The target is a bacterial ribosome-associated protein of the HPF/RaiA family.

Target sequence: MKVQINTDNHVQHDESLTRHVESAVASALDRFGDQVTRVEVHVRDKNGGKTGGNDKHCMMEARLEGLPPMTASEDADSVASAVSGAARKLQRVLDHALGRLTH

Starting nanobody, numbered sequentially along the chain: QLQLVESGGGLVQAGGSMRLSCAASGTFLYPIMGWHRQAPGKQRELVARILGDLTNYDDSVKGRFTISRDNTKNTVYLQMNSLKVEDTAVYYCAAEDMTAVSDDVDIKYYWGQGTQVTVSS

Predicted starting complex, target first:
């Protein structure tokens, strides 16, 4: 699966972020095997870099063969937490949707 | 707000065929679409679901009913063949909007008005 990461001007897109996103996505979505072809990850700072609770936002869009894009998002105090939360939510949405269609 | 508009119900003889339609309007989302039915004195039951190219059917209708979606019209169909008196029910179009909440998934259902299908012997 391919992972694409997009950030706004207030979130540093460095190697640490890339590794964290790729690890979180792999952990959350590896159970779906080759069904997931691409994940787009969008991280932004809602307060423009200023201090504030729940100011990091992550949205993820998974593309699966034969399905429309599936999305989830998370707001958190840190980029790491927003990324991890969005990935877990995306996993739960995919688990639920695929479960309803295979049983 | 998602709105569902159904058409196609009515009276049909056993062994016959009927096609139901459900037009979805409002925000373009990728919800699971489906058909449910409620026979007199019974609970509402799933008939079929569709998400993209994936479909799922209740065992009682497999091989007789087909759910499909027209990607260009945001419309879902239920083709019902080899109808039986037991298929008599009010049929509801449904959309399922899923949101992950903590350790679970919250499902919001959107329902059409229902359309009566009556199968006579």

All structures and effects on binding described here are computational predictions rather than measurements.

The binder replacement L51F, in CDR2, is predicted to be unfavorable for binding. Leucine rests against the target's L67, P68, M70 and L101, whereas phenylalanine exchanges L67 for A97. Elsewhere, the target's R92 trades a hydrogen bond with the binder's S102 backbone for a salt bridge with its D104. Since position 51 remains hydrophobic, shape may be the difficulty.

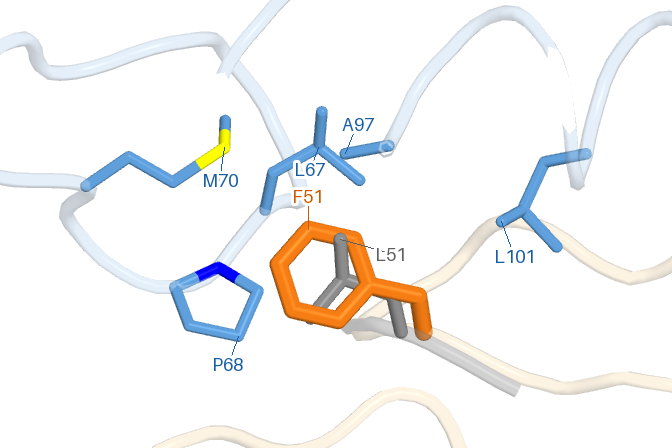
L51F beside target L67, P68, M70, A97 and L101, with the old side chain gray, the new one orange and target residues blue. In every panel, a dashed line is a polar contact in that particular model; only those that persist from model to model count as bonds in the text.

Built from the unchanged starting design, the T55W mutant is modelled as a much weaker binder. This CDR2 threonine only grazes the target's L101, and with tryptophan the nanobody cannot be placed reliably. A marginal contact need not imply room for a large ring.

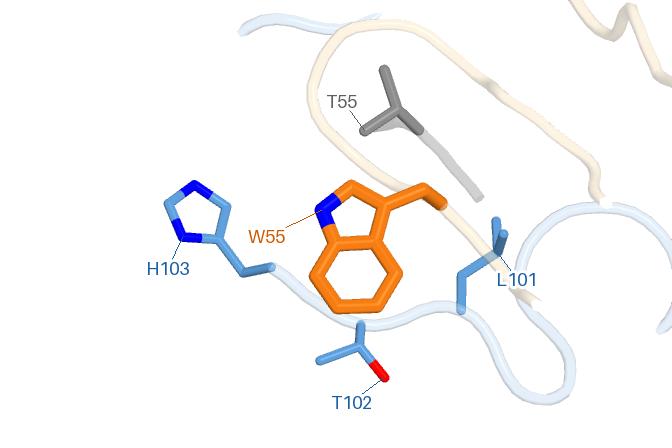
T55W with target L101, T102 and H103.

With G52H, predicted binding gets far worse. The CDR2 glycine lies at the fringe of the target's G66–P68 loop, and the mutant has no dependable bound arrangement. A side chain here may crowd that loop or disturb a backbone conformation that glycine permits.

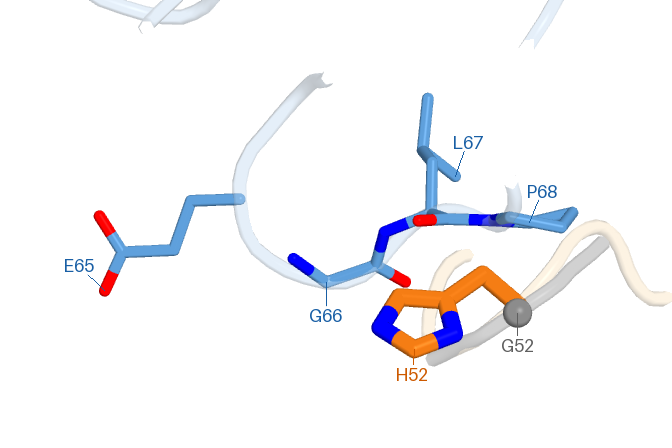
G52H laid onto the earlier pose, beside target E65 to P68.

R49Y/E96D/I107L is expected to be highly detrimental relative to the best design so far. Originally, the binder's R49 in CDR2 lies against the like-charged target R100, while in CDR3 its E96 forms a salt bridge with that arginine and its I107 contacts the target's H96. The mutant yields no convincing complex. Shortening the acid could outweigh any relief of repulsion, but the replacements cannot be judged separately.

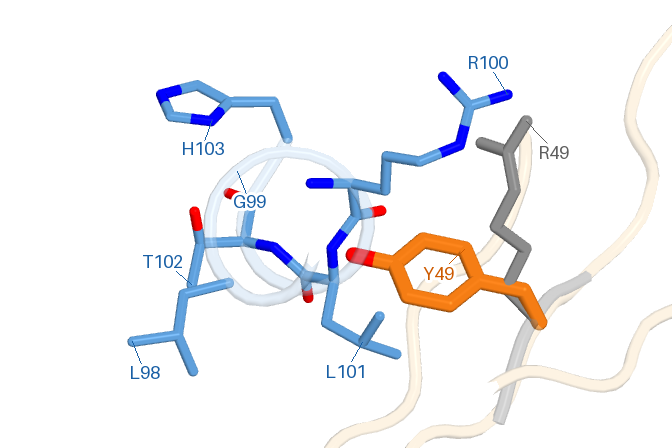
R49Y superimposed on the earlier pose, with target L98 to H103.

For I32W, the prediction is strongly unfavorable. This CDR1 isoleucine nestles against A97, R100 and L101 of the target helix, and tryptophan leaves the binding mode unresolved. The indole is plausibly too large for that space.

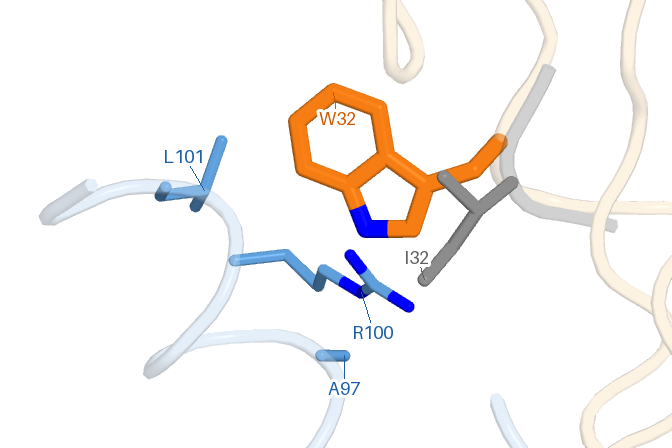
I32W with target A97, R100 and L101.

The Y30H/G52A/D53E mutant, also made from the starting design, is computed to bind far more weakly. Beforehand, the binder's Y30 in CDR1 leans on the target's P68 and P69, its G52 skirts the same loop, and its D53 makes a backbone-to-backbone hydrogen bond with the target's G66. No trustworthy placement remains. Loss of glycine is a suspect, given G52H, but is not isolated here.

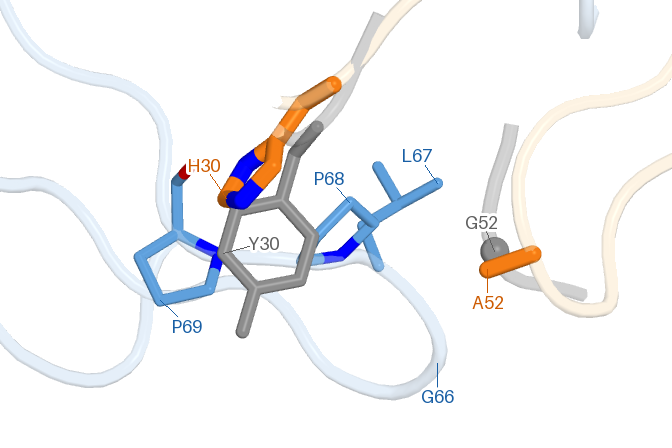
Y30H and G52A beside target G66 to P69.

When it comes to R49W/D103Q/D104W, modelled binding deteriorates sharply. The binder gives up the arginine adjoining the target's R100, together with CDR3 aspartates that lightly touch the target's R92, and its position becomes uncertain. Added bulk or lost negative charge near this basic helix could be responsible.

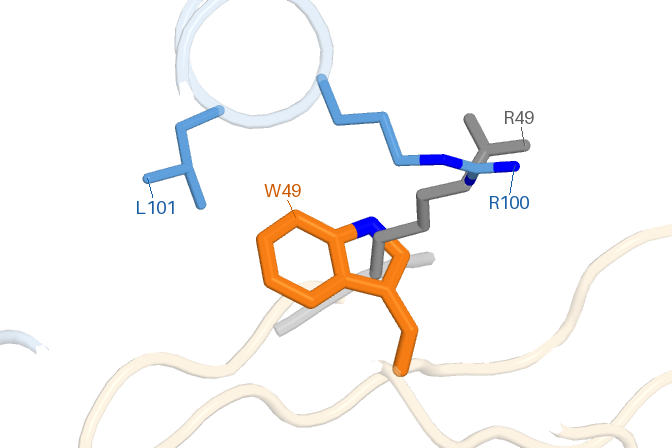
R49W with target R100 and L101.

I107Y is predicted to be detrimental to binding. Both isoleucine and tyrosine at this CDR3 position lie against the target's H96, so the contacts do not explain the decline.

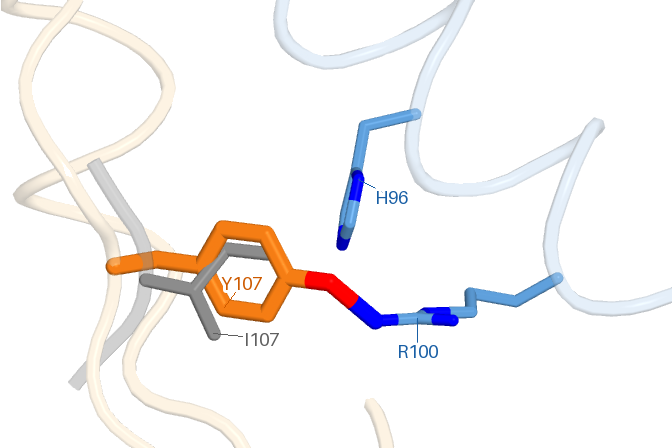
I107Y with target H96 and R100.

The computed effect of Y30N is favorable, and this mutant becomes the best design so far. Tyrosine covers the target's P68 and P69, while asparagine retains only P68. A smaller, polar residue may sit more comfortably beside this loop, although the contacts alone do not account for the gain.

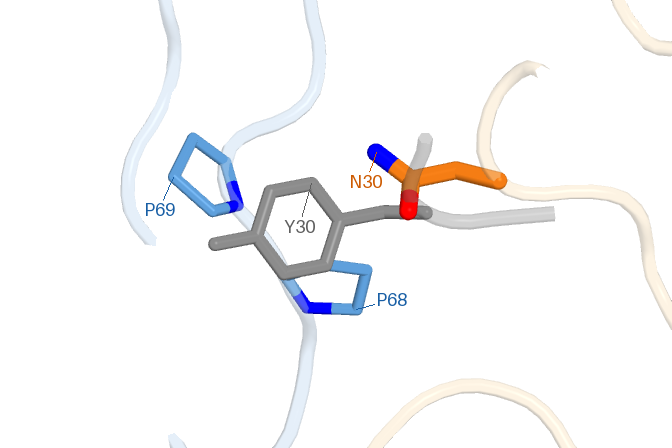
Y30N with target P68 and P69.

Built on the design carrying Y30N, the I32F mutant is predicted to be much the weaker binder. In this background isoleucine contacts the target's A97 and R100; with phenylalanine, no credible complex emerges. As with tryptophan, an aromatic ring seems a poor match for the site.

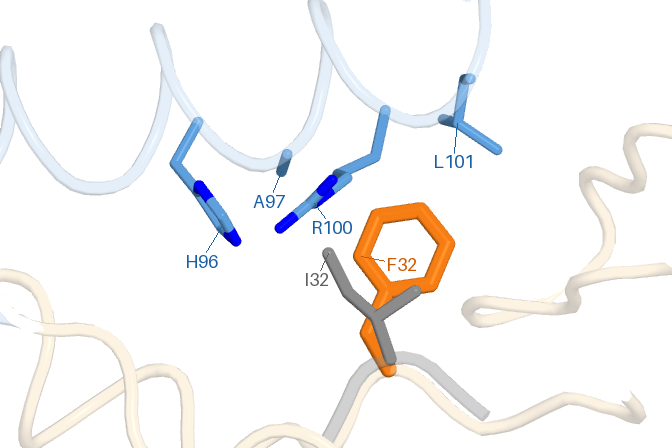
I32F with target H96, A97, R100 and L101.

With S102D/D104G/I107V in CDR3, predicted binding gets better, and all three replacements are carried forward. The binder's D102 preserves serine's backbone hydrogen bond to the target's R92 and adds a salt bridge to the target's K89, despite approaching the target's acidic E74. Glycine at 104 largely withdraws from the target's R92, and valine at 107 still meets the target's H96.

The changes extend further. The binder's N30 leaves the target's P68 for M70 and V93 and hydrogen-bonds to the target's T71 backbone. The binder's E96 loses a hydrogen bond to the target's H96 and its close packing with R100. The new salt bridge is an attractive explanation, but no single replacement can be credited.

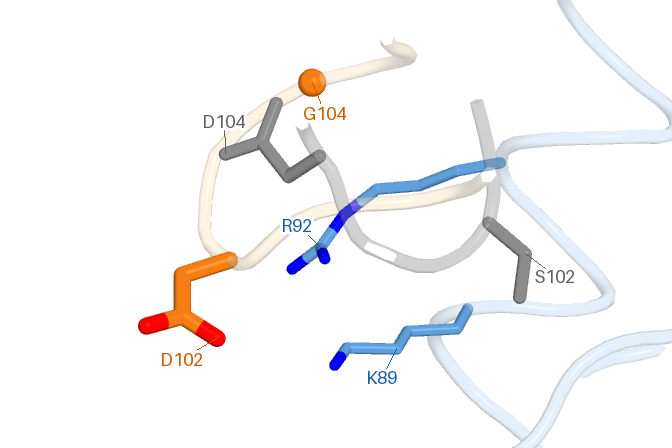
S102D and D104G near target K89 and R92, with the old binder laid onto the new pose.

Relative to this new best design so far, G52Y/D102Q/V107E is expected to be severely detrimental. It puts a ring beside the target's G66–P68 loop, removes the charge paired with the target's K89, and places an acid where valine met the target's H96. The bound geometry is no longer well defined, and any of these changes may contribute.

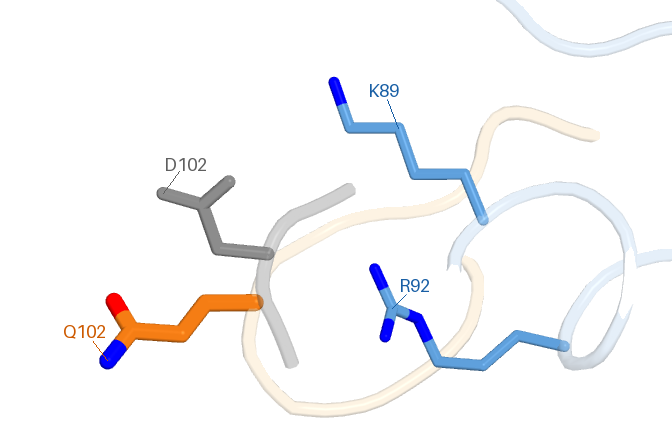
D102Q with target K89 and R92.

L51I is strongly unfavorable in the prediction. Isoleucine keeps the target's L67, P68 and L101 but exchanges M70 for A97. Meanwhile the binder's I32 loses the target's A97 and L101, although its R49 gains a hydrogen bond to the target's R100 backbone and its L54 reaches the target's G66. Branching closer to the backbone may unsettle the packing shared by CDR1 and CDR2.

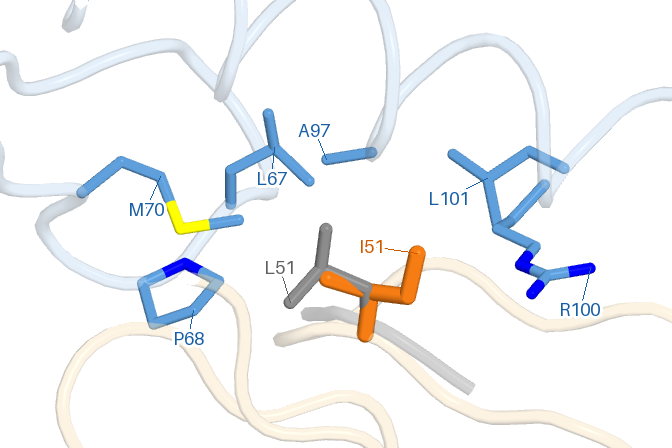
L51I among target L67, P68, M70, A97, R100 and L101.

The L51W mutant is modelled as a weaker binder than the best design so far. Tryptophan retains all of leucine's partners and adds the target's A97 and L98, while the binder's N30 loses the target's V93. Taken with phenylalanine and isoleucine, this suggests that leucine's shape matters more than the extent of hydrophobic contact.

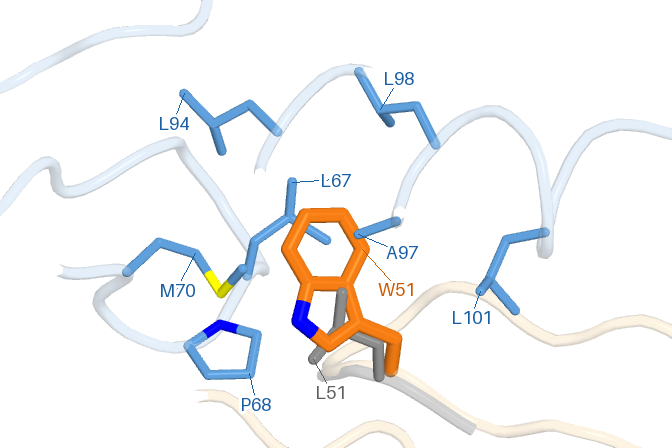
L51W among target L67, P68, M70, A97, L98 and L101.

As for V101T, computed binding improves, and the replacement is kept. Valine and threonine at this CDR3 position both hydrogen-bond through the backbone to the target's R92, so the contacts leave the gain unexplained. Threonine is similar in shape but more polar, which might suit the charged surroundings.

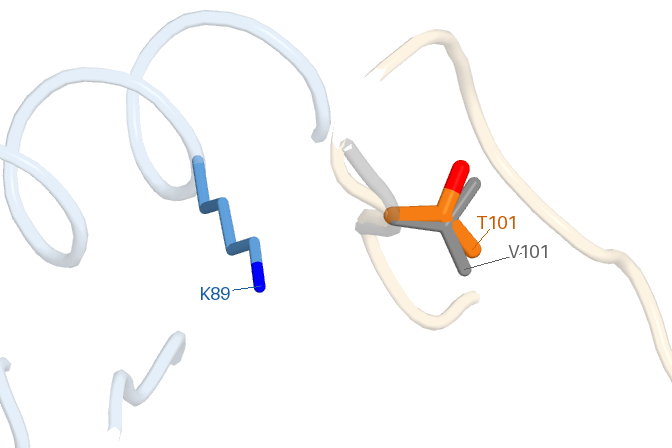
V101T with target K89.

N56K is expected to be roughly neutral for binding and is not adopted. The CDR2 asparagine touches the target's L101; lysine keeps this contact, reaches the target's H103 and hydrogen-bonds to its backbone. The binder's Y109, however, loses its hydrogen bond to the target's R100, and the effects may cancel.

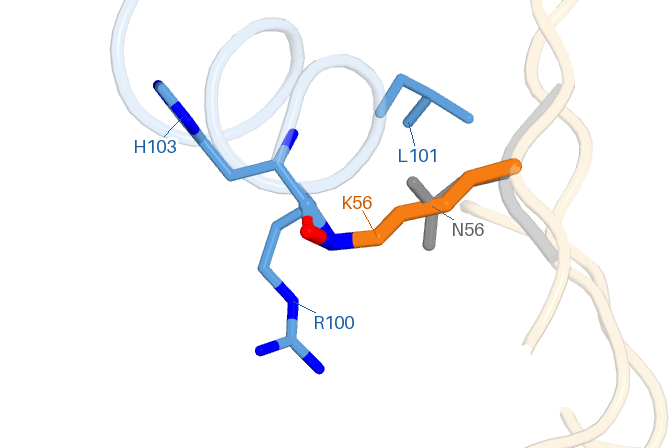
N56K with target R100, L101 and H103.

The predicted effect of I32D is highly unfavorable. Isoleucine sits against the target's A97, R100 and L101, whereas aspartate gives no reliable complex. Despite the nearby arginine, burying a charge against alanine and leucine is probably costly. Together with the aromatic mutants, this points to a need for both moderate size and nonpolar character.

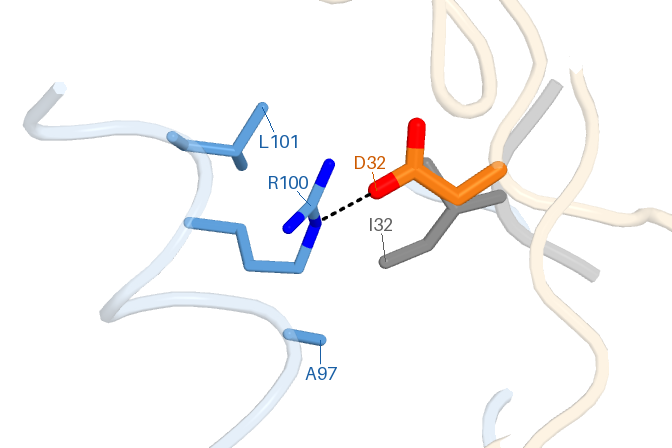
I32D with target A97, R100 and L101.

The best design overall carries Y30N/V101T/S102D/D104G/I107V. It is predicted to bind far better than the starting nanobody, and its interface is modelled with confidence.

Final sequence: QLQLVESGGGLVQAGGSMRLSCAASGTFLNPIMGWHRQAPGKQRELVARILGDLTNYDDSVKGRFTISRDNTKNTVYLQMNSLKVEDTAVYYCAAEDMTATDDGVDVKYYWGQGTQVTVSS

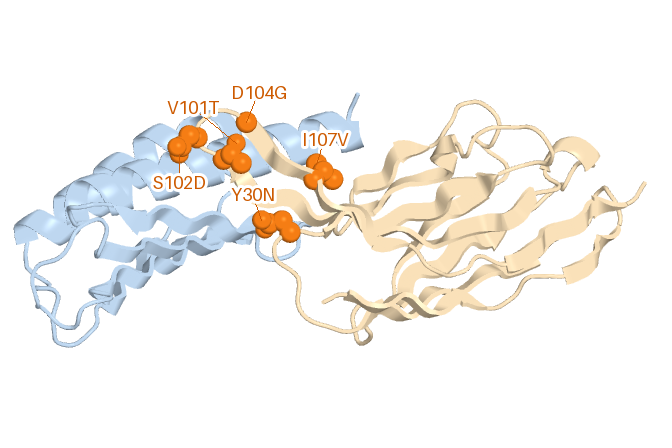
The final complex, with the target pale blue, the binder pale orange and side chains that differ from the start as orange spheres.

Against this target, the predictions favor closely fitting aliphatic side chains on the hydrophobic surface formed by its L67, P68, M70, A97 and L101. The binder supplies I32 and L51, where every alternative tried does worse, supported by L54 and M98. Beside the target's G66–T71 stretch, the preferred binder keeps G52 and the backbone hydrogen bond of D53, and has a small polar asparagine at 30.

Along the target's basic helix, the favored arrangement pairs binder D102 with target K89, binder E96 and Y109 with target R100, and the backbone of binder T101 and D102 with target R92. The binder's compact V105 and V107 rest on the target's H96, although D102, G104 and V107 are supported only as a set. The predictions argue against aromatic replacements at binder positions 32, 51, 52, 55 and 107, an acid at 32, and even the conservative exchange of leucine for isoleucine at 51.